Client: My target is a phage tail assembly chaperone protein (E, or 41 or 14) from Pseudomonadaceae, possibly just one domain of it.

The target sequence is: MLQDELTITLSKPITIGAGDAALVYEKLELREPTAGELEKASRADTSVGVAINLIQMIAKIPRAAAEKIGQRDLARANEFFGAFTSGQSAAEAGQS

My starting binder is a 121-residue nanobody: QVQLQESGGGLVQAGGSLRLSCAASGRTLEDYIMGWFRQAPGKEREFVAASDYSGSVTNYADSVKGRFTISRDNAKNTVYLQMNSLKPEDTAVYYCAAEDVSNDPGTTQYWGQGTQVTVSS

Folding the sequences together gives this model.
């Protein structure tokens, strides 16, 4: 069943910033990318970079946080995004 | 370099509201944690509120939770602090701060000059 949105509870919360002002990211709120977001994300040099760009734009988190996402959580995000391209090769969407 | 300029401070009666603004210039704020701190006379500067550039994650000091709201307008490079239900204990100089989180083991912090908030009984 195709989900329109997905909330990923991060297996390991991400902290950025210092001291009392630090921010903790506990979840990613994802939705179907727009064509423009896919085009911008695809400017990255690597398939992992494309995924980070998508998450940064869609979940609206700083890149410093997106780069700290653990591999298991990244895989869940990629599986969600890949479902929207089932009639296309999902693996090819992330390649340069 | 980021330059920060606060505005919106003033004198207000207890129970009242003020909205502080912090205009940023020099760089876009996408890779910054924006925050508000305050310092009352004779006390150390204390944390008030912080937000990422989108407002997706925020943090508040316990003393202001439920009364203060941090927000931002990225088109104007401006961060706000809405202060409701003000108490005399909120009297302080309020500082806008920006913490660059895009780089490095260390982070770089930038500070405004501060704006005075005085809450009278």
């Amino acid at each position: 069943m195709l989900q329109d949105e997905l909330t990923i509870t991060l297996s390991k919360p991400i902290t950025i910033g210092a001291g009392d002002a630090a921010l903790v990211y506990e979840k990613l709120e994802l939705r179907e990318p727009t064509a423009g977001e896919l085009e911008k994300a695809s400017r990255a040099d690597t398939s992992v970079g494309v995924a980070i760009n998508l998450i940064q734009m869609i979940a609206k988190i700083p890149r410093a946080a997106a780069e700290k996402i653990g591999q298991r959580d990244l895989a869940r995000a990629n599986e969600f995004f890949g479902a929207f391209t089932s009639g296309q090769s999902a693996a090819e969407a992330g390649q340069s | 370099q980021v330059q920060l300029q606060e505005s919106g401070g003033g004198l207000v009666q207890a129970g009242g509201s003020l909205r502080l603004s912090c205009a940023a210039s020099g760089r876009t704020l996408e890779d910054y944690i924006m925050g508000w701190f305050r310092q009352a006379p004779g006390k150390e500067r204390e944390f008030v509120a912080a937000s990422d550039y989108s407002g997706s994650v925020t943090n508040y000091a316990d003393s202001v939770k439920g009364r203060f709201t941090i927000s931002r307008d990225n088109a104007k490079n401006t961060v706000y602090l809405q202060m409701n239900s003000l108490k005399p204990e909120d009297t302080a100089v309020y500082y806008c701060a920006a913490e660059d989180v895009s780089n490095d083991p260390g982070t770089t912090q930038y500070w405004g000059q501060g704006t005075q908030v005085t809450v009278s009984s």

What is the site like?

Consultant: It includes target strand and loop residues between Ile16 and Tyr25, and helix and loop residues between Ala59 and Lys68. Numbering is sequential along each chain and follows no antibody scheme. All structures and binding effects here are computed, and only experiments could confirm them.

Client: The first mutant has Asp52Ile and Val57Leu in CDR2. Asp52 hydrogen-bonds to target Tyr25 and rests against it and Pro62, while Val57 lies against target Leu23 and Tyr25. Is binding stronger or weaker?

Consultant: Far weaker, by prediction, so the starting design remains the parent, meaning the best so far. No reliable binding pose emerges. Isoleucine cannot make the Tyr25 hydrogen bond, a plausible cause, though Leu57 may contribute.

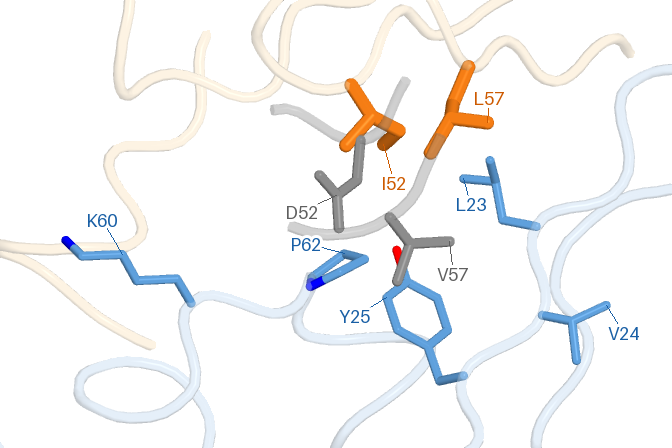
Asp52Ile and Val57Leu near target Leu23, Tyr25 and Pro62, with old side chains gray, new ones orange and target residues blue. The close-ups each come from a single predicted structure, whose polar contacts are dashed; the text goes by what most predictions agree on, which may be fewer bonds.

Client: Binder Ser51 grazes target Leu23, and Glu99 in CDR3 touches target Gly17 and hydrogen-bonds to the Ala18 backbone. Should Ser51Val with Glu99Ser be avoided?

Consultant: Yes, predicted binding drops sharply, and the nanobody cannot be placed with confidence. Serine may be too short to reach that backbone, but the two mutations aren't separated.

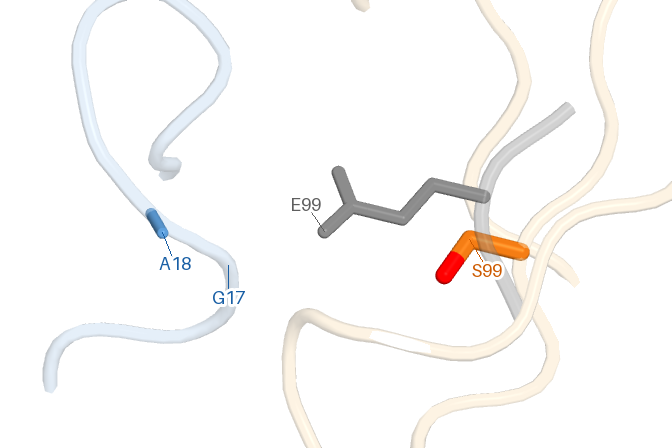
Glu99Ser beside target Gly17 and Ala18.

Client: How do Ser51Ala and Ser54Phe affect recognition? Ser51 has that faint touch on target Leu23, and Ser54 sits against target Lys60, hydrogen-bonding to its backbone.

Consultant: Recognition is predicted to improve, and this mutant becomes the parent. Ala51 still only grazes Leu23. Phe54 gives up the hydrogen bond but spreads across target Lys60, Ile61 and Pro62. A broad ring should suit their nonpolar parts, though Ala51 may share the credit.

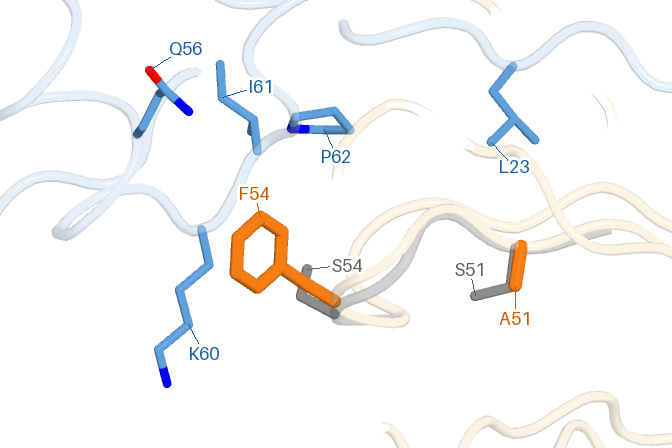
Ser54Phe and Ser51Ala with target Leu23, Lys60, Ile61 and Pro62.

Client: In this parent's CDR1, Asp31 touches target Arg63 and hydrogen-bonds to the backbones of Arg63 and Ala64, while Ile33 meets target Ile16 and Leu23. Pick the word for binding with Asp31Leu and Ile33Val: stronger or weaker?

Consultant: Weaker, as modelled. Val33 keeps both neighbours, but Leu31 makes no lasting contact, and binder Phe54 loses target Pro62. The missing hydrogen bonds or valine's smaller nonpolar surface could be responsible.

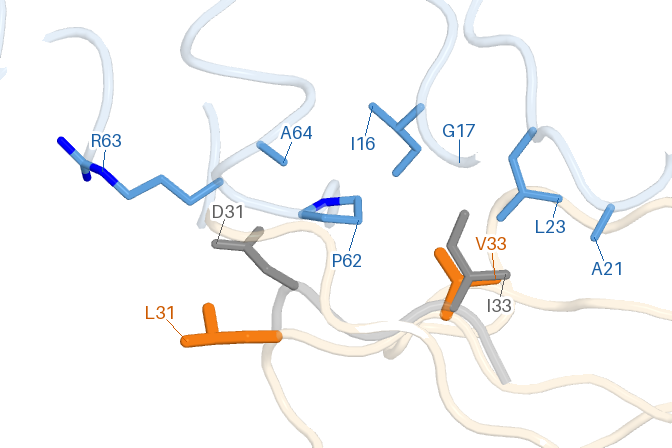
Ile33Val and Asp31Leu with target Ile16, Leu23, Arg63 and Ala64.

Client: Should I avoid Thr58Asn with Asn59Asp? Thr58 just brushes target Leu23, and Asn59 hydrogen-bonds to the backbones of target Asp20 and Ala22.

Consultant: Yes, computed binding falls steeply, with no dependable pose. Aspartate lacks asparagine's hydrogen-donating amide and would bring a negative charge near target Asp20. That is a reasonable explanation, although Asn58 cannot be cleared.

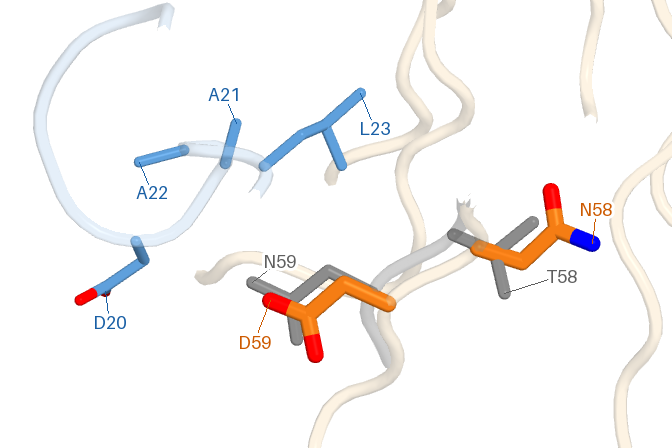
Asn59Asp and Thr58Asn laid onto the parent's pose, beside target Asp20 through Leu23.

Client: Help me understand Asp52Val with Thr107Lys. Asp52 has its hydrogen bond to target Tyr25 and contact with Pro62, and Thr107 in CDR3 scarcely reaches target Ala18.

Consultant: Predicted recognition suffers badly. Val52 nestles against target Leu23, Tyr25 and Pro62 without the hydrogen bond, and Lys107 finds no steady partner. Binder Phe54 also loses Pro62, and binder Ser56 loses a hydrogen bond to the target Lys60 backbone. Nonpolar contact may be a poor substitute for aspartate's polar link.

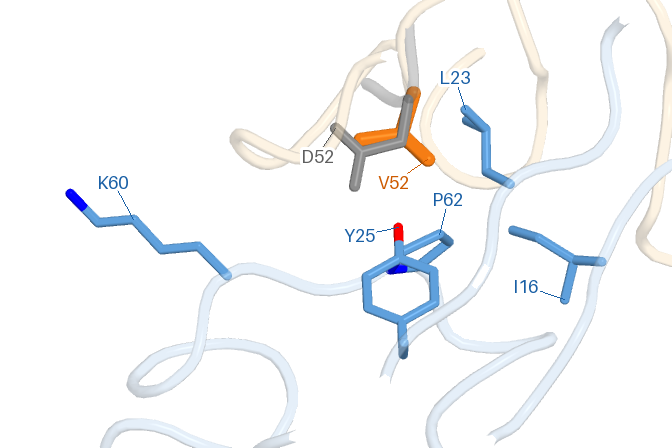
Asp52Val among target Leu23, Tyr25, Lys60 and Pro62.

Client: Binder Glu30 hydrogen-bonds to target Gln56, and Phe54 covers target Lys60 through Pro62. Is binding stronger or weaker with Glu30Asp and Phe54Ser?

Consultant: Weaker, in the prediction. Asp30 has no stable contact, Ser54 hardly reaches Lys60, and binder Ser56 loses its bond to that residue's backbone. Both replacements are smaller, so lost reach and coverage are likely causes. This fits a useful role for the ring without isolating it.

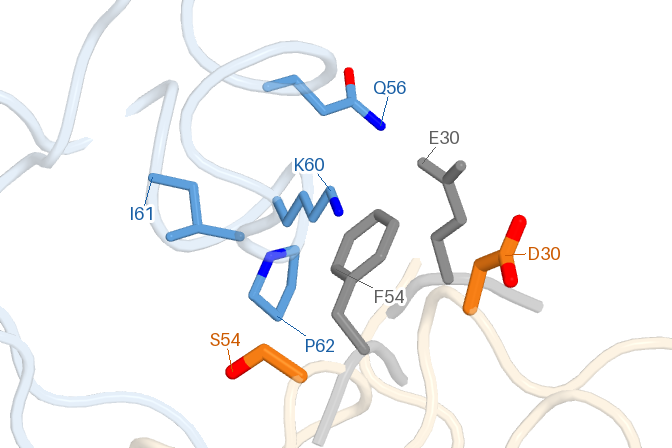
Phe54Ser and Glu30Asp with target Gln56, Lys60, Ile61 and Pro62.

Client: Is Asn59Lys with Val101Trp one to avoid? Asn59 bonds to the target backbone at Asp20 and Ala22, and Val101 in CDR3 currently skims target Ile16, Gly17 and Ala64.

Consultant: Yes, expected binding drops a long way. Lys59 touches Asp20 and keeps that backbone bond, but not the one to Ala22. Trp101 presses against Ile16 and Gly17, while binder Phe54 loses target Pro62. Perhaps the larger side chains shift the nanobody, costing more than their new contacts return.

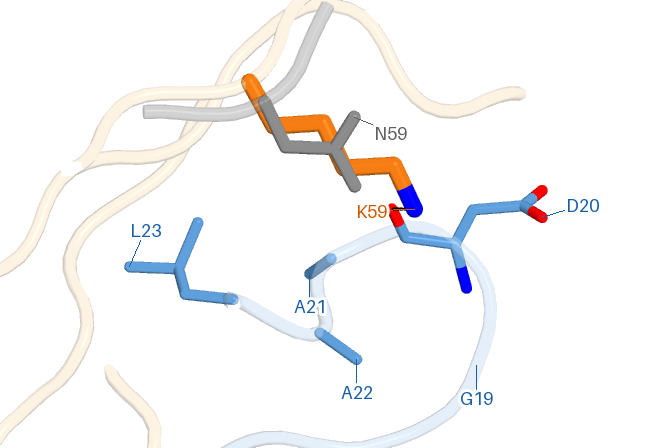
Asn59Lys beside target Gly19 through Leu23.

Client: What happens to recognition with Ala51His and Ser56Thr? Ala51 lightly touches target Leu23, and Ser56 hydrogen-bonds to the target Lys60 backbone.

Consultant: Modelled recognition improves, so both mutations join Phe54 in the new parent. His51 and Thr56 make the same contacts as their predecessors. Elsewhere, binder Phe37 gains target Ala21 and binder Val57 gains target Val24, while binder Asp31 loses its bond to the target Arg63 backbone. The mutated residues' own contacts don't explain the gain; a subtle reseating might.

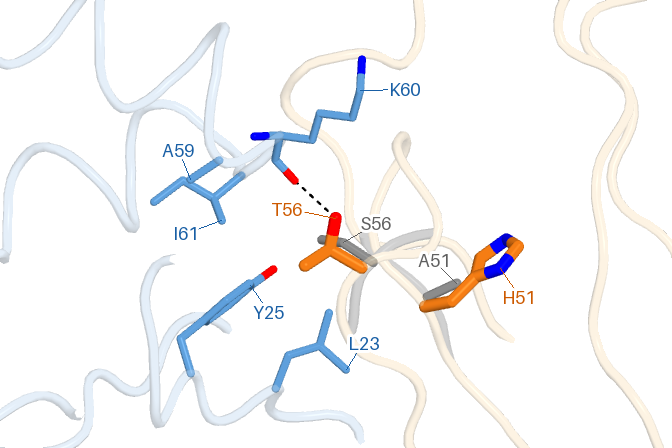
Ser56Thr and Ala51His with target Leu23, Tyr25 and Lys60.

Client: Which word fits binding with Phe54Leu and Asn59Ser, stronger or weaker? Phe54 spans target Lys60, Ile61 and Pro62, and Asn59 holds the target backbone at Asp20 and Ala22.

Consultant: Weaker, as computed. Leu54 keeps Lys60 and Ile61 but misses Pro62. Ser59 loses both hydrogen bonds and merely brushes target Leu23, and binder Val57 loses target Val24. Each replacement may be too small for its job.

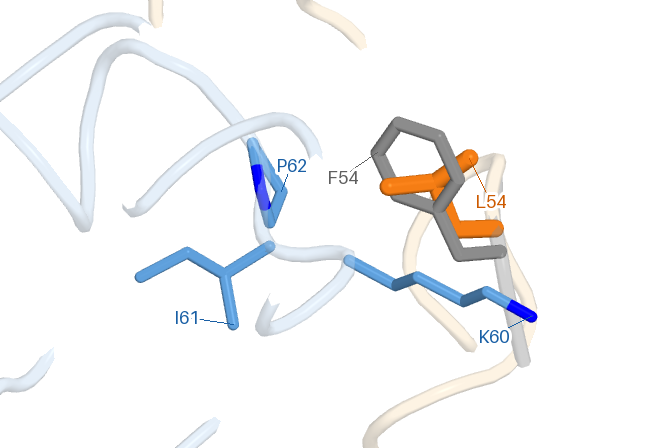
Phe54Leu beside target Lys60, Ile61 and Pro62.

Client: Should Glu99Asp with Val101Lys be avoided? Glu99 contacts target Gly17 and bonds to the Ala18 backbone, and Val101 now rests on target Ala64.

Consultant: Yes, predicted binding drops heavily. Asp99 has no persistent contact, and Lys101 only grazes Ala64. Binder Phe37 and Ala50 both lose target Ala21, and binder Phe54 loses target Pro62. Aspartate keeps the charge but is one carbon shorter, suggesting that reach matters, though lysine may also be unwelcome beside nonpolar Ala64.

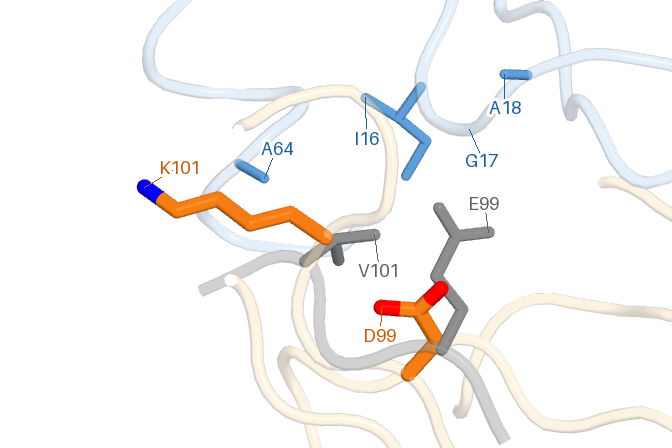
Val101Lys and Glu99Asp with target Gly17, Ala18 and Ala64.

Client: I wonder how Ile33Arg and Thr56Gln change recognition. Ile33 lies against target Ile16 and Leu23, and Thr56 bonds to the target Lys60 backbone.

Consultant: Recognition is expected to suffer greatly. There is no trustworthy pose to read contacts from. A long, charged arginine probably suits those two hydrophobic neighbours poorly, and glutamine may misplace the hydrogen bond.

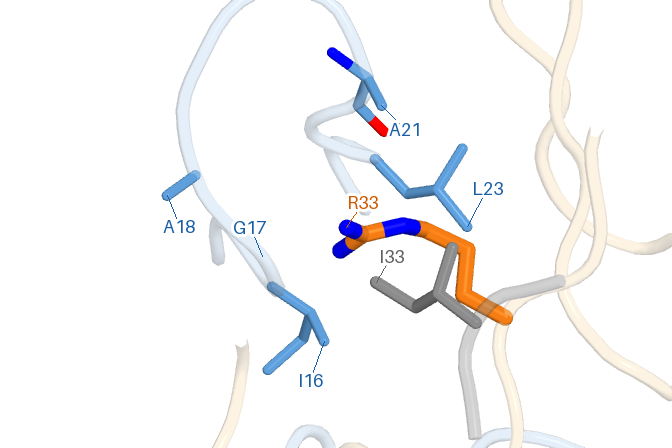
Ile33Arg near target Ile16, Ala21 and Leu23.

Client: Binder Ala50 sits against target Ala21, and Val57 against target Leu23, Val24 and Tyr25. Do Ala50Ile and Val57Phe make binding stronger or weaker?

Consultant: Much weaker, by prediction, and the binder's placement becomes uncertain. Both mutations stay nonpolar but add bulk where the proteins already meet, so crowding at either position is plausible.

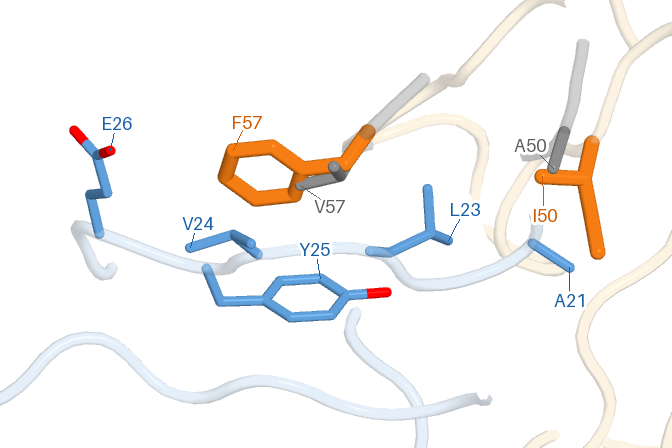
Val57Phe and Ala50Ile with target Ala21, Leu23, Val24 and Tyr25.

Client: Would you avoid Ile33Gly with Asp52Glu? Ile33 contacts target Ile16 and Leu23, and Asp52 bonds to target Tyr25 alongside Pro62.

Consultant: Yes, modelled binding falls sharply, without a convincing pose. Glycine removes the hydrophobic side chain altogether, and glutamate may carry its carboxylate too far for the Tyr25 bond. Either could be enough.

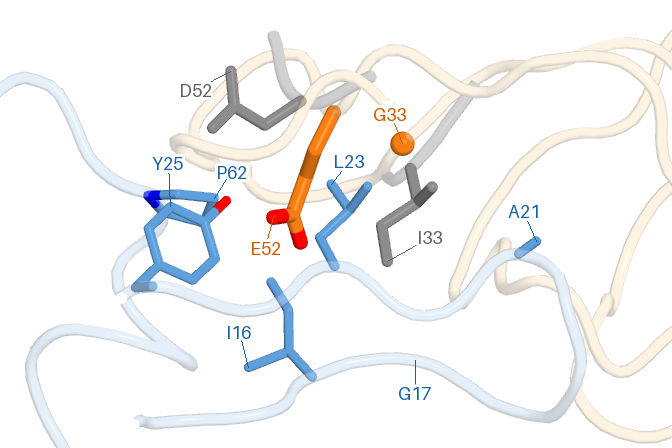
Asp52Glu and Ile33Gly laid onto the parent's pose, with target Ile16, Leu23, Tyr25 and Pro62.

Client: How is recognition affected by Asp52Arg and Phe54Tyr? Both original residues touch target Pro62, with Asp52 also bonding to target Tyr25 and Phe54 covering target Lys60 and Ile61.

Consultant: Computed recognition suffers severely, and no pose is reliable. Arginine reverses the charge and adds length near target Lys60, making it the likelier culprit, but tyrosine's extra hydroxyl isn't examined alone.

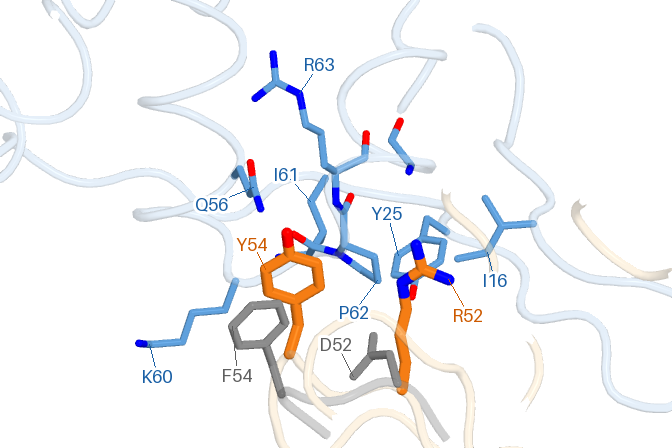
Asp52Arg and Phe54Tyr laid onto the parent's pose, with target Tyr25, Lys60, Ile61 and Pro62.

Client: Binder Asp31 now only brushes target Arg63, while Phe54 lies across target Lys60 through Pro62. Is binding stronger or weaker with Asp31Phe and Phe54Met?

Consultant: Weaker, as predicted. Phe31 finds no steady contact, and Met54 retains only Lys60. Binder Asp104 gains packing against target Lys68, but binder Val57 loses target Val24. Flexible methionine seems to cover the patch less well than a flat ring, though Phe31 may also cost something.

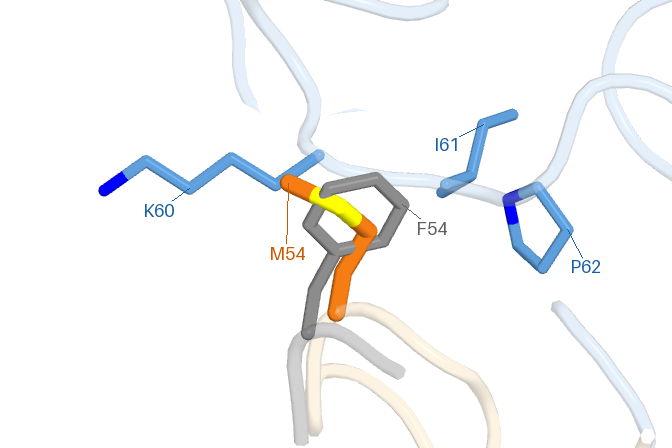
Phe54Met beside target Lys60, Ile61 and Pro62.

Client: Which design comes out best overall?

Consultant: The one carrying Ser51His, Ser54Phe and Ser56Thr relative to the start. It is predicted to bind better than the starting nanobody, and its interface is modelled with confidence.

Its sequence is: QVQLQESGGGLVQAGGSLRLSCAASGRTLEDYIMGWFRQAPGKEREFVAAHDYFGTVTNYADSVKGRFTISRDNAKNTVYLQMNSLKPEDTAVYYCAAEDVSNDPGTTQYWGQGTQVTVSS

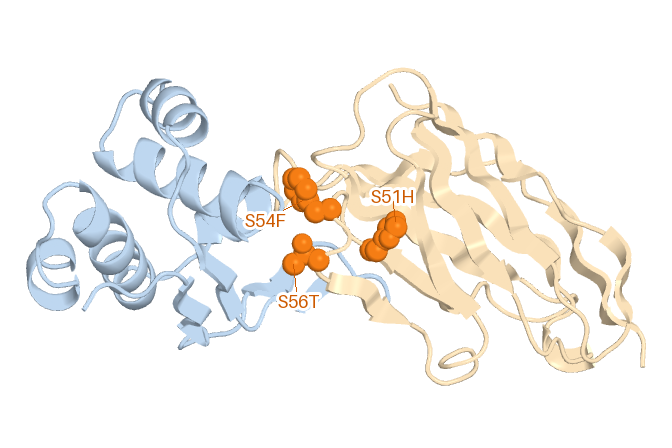
The whole final complex, with the target pale blue, the binder pale orange and the changed side chains His51, Phe54 and Thr56 as orange spheres.

Client: So what does this target want from a binder?

Consultant: The predictions favor nonpolar side chains of well-matched size. Binder Phe54 lays a ring over target Lys60, Ile61 and Pro62, binder Ile33 meets target Ile16 and Leu23, and binder Val57 follows target Leu23 through Tyr25. The binder's small Ala50 and framework Phe37 and Phe47 gather around target Ala21.

They also favor polar groups with suitable reach, mostly directed at target backbone: the binder's Asn59 amide to Asp20 and Ala22, its long Glu99 to Ala18, and its Thr56 hydroxyl to Lys60, with His51 as that mutation's companion. Binder Asp52 supplies a short carboxylate for target Tyr25. In CDR3, Val101 rests on target Ala64, and Asp104, which is never mutated, forms a salt bridge with target Lys68.

On the binder, the predictions argue against replacing Asp52, Asn59 or Glu99, shrinking or charging Ile33, enlarging positions 50, 57 or 101, and trading the ring at 54 for serine, leucine or methionine. Every mutant changes two residues, so each of these preferences is an inference from paired mutations.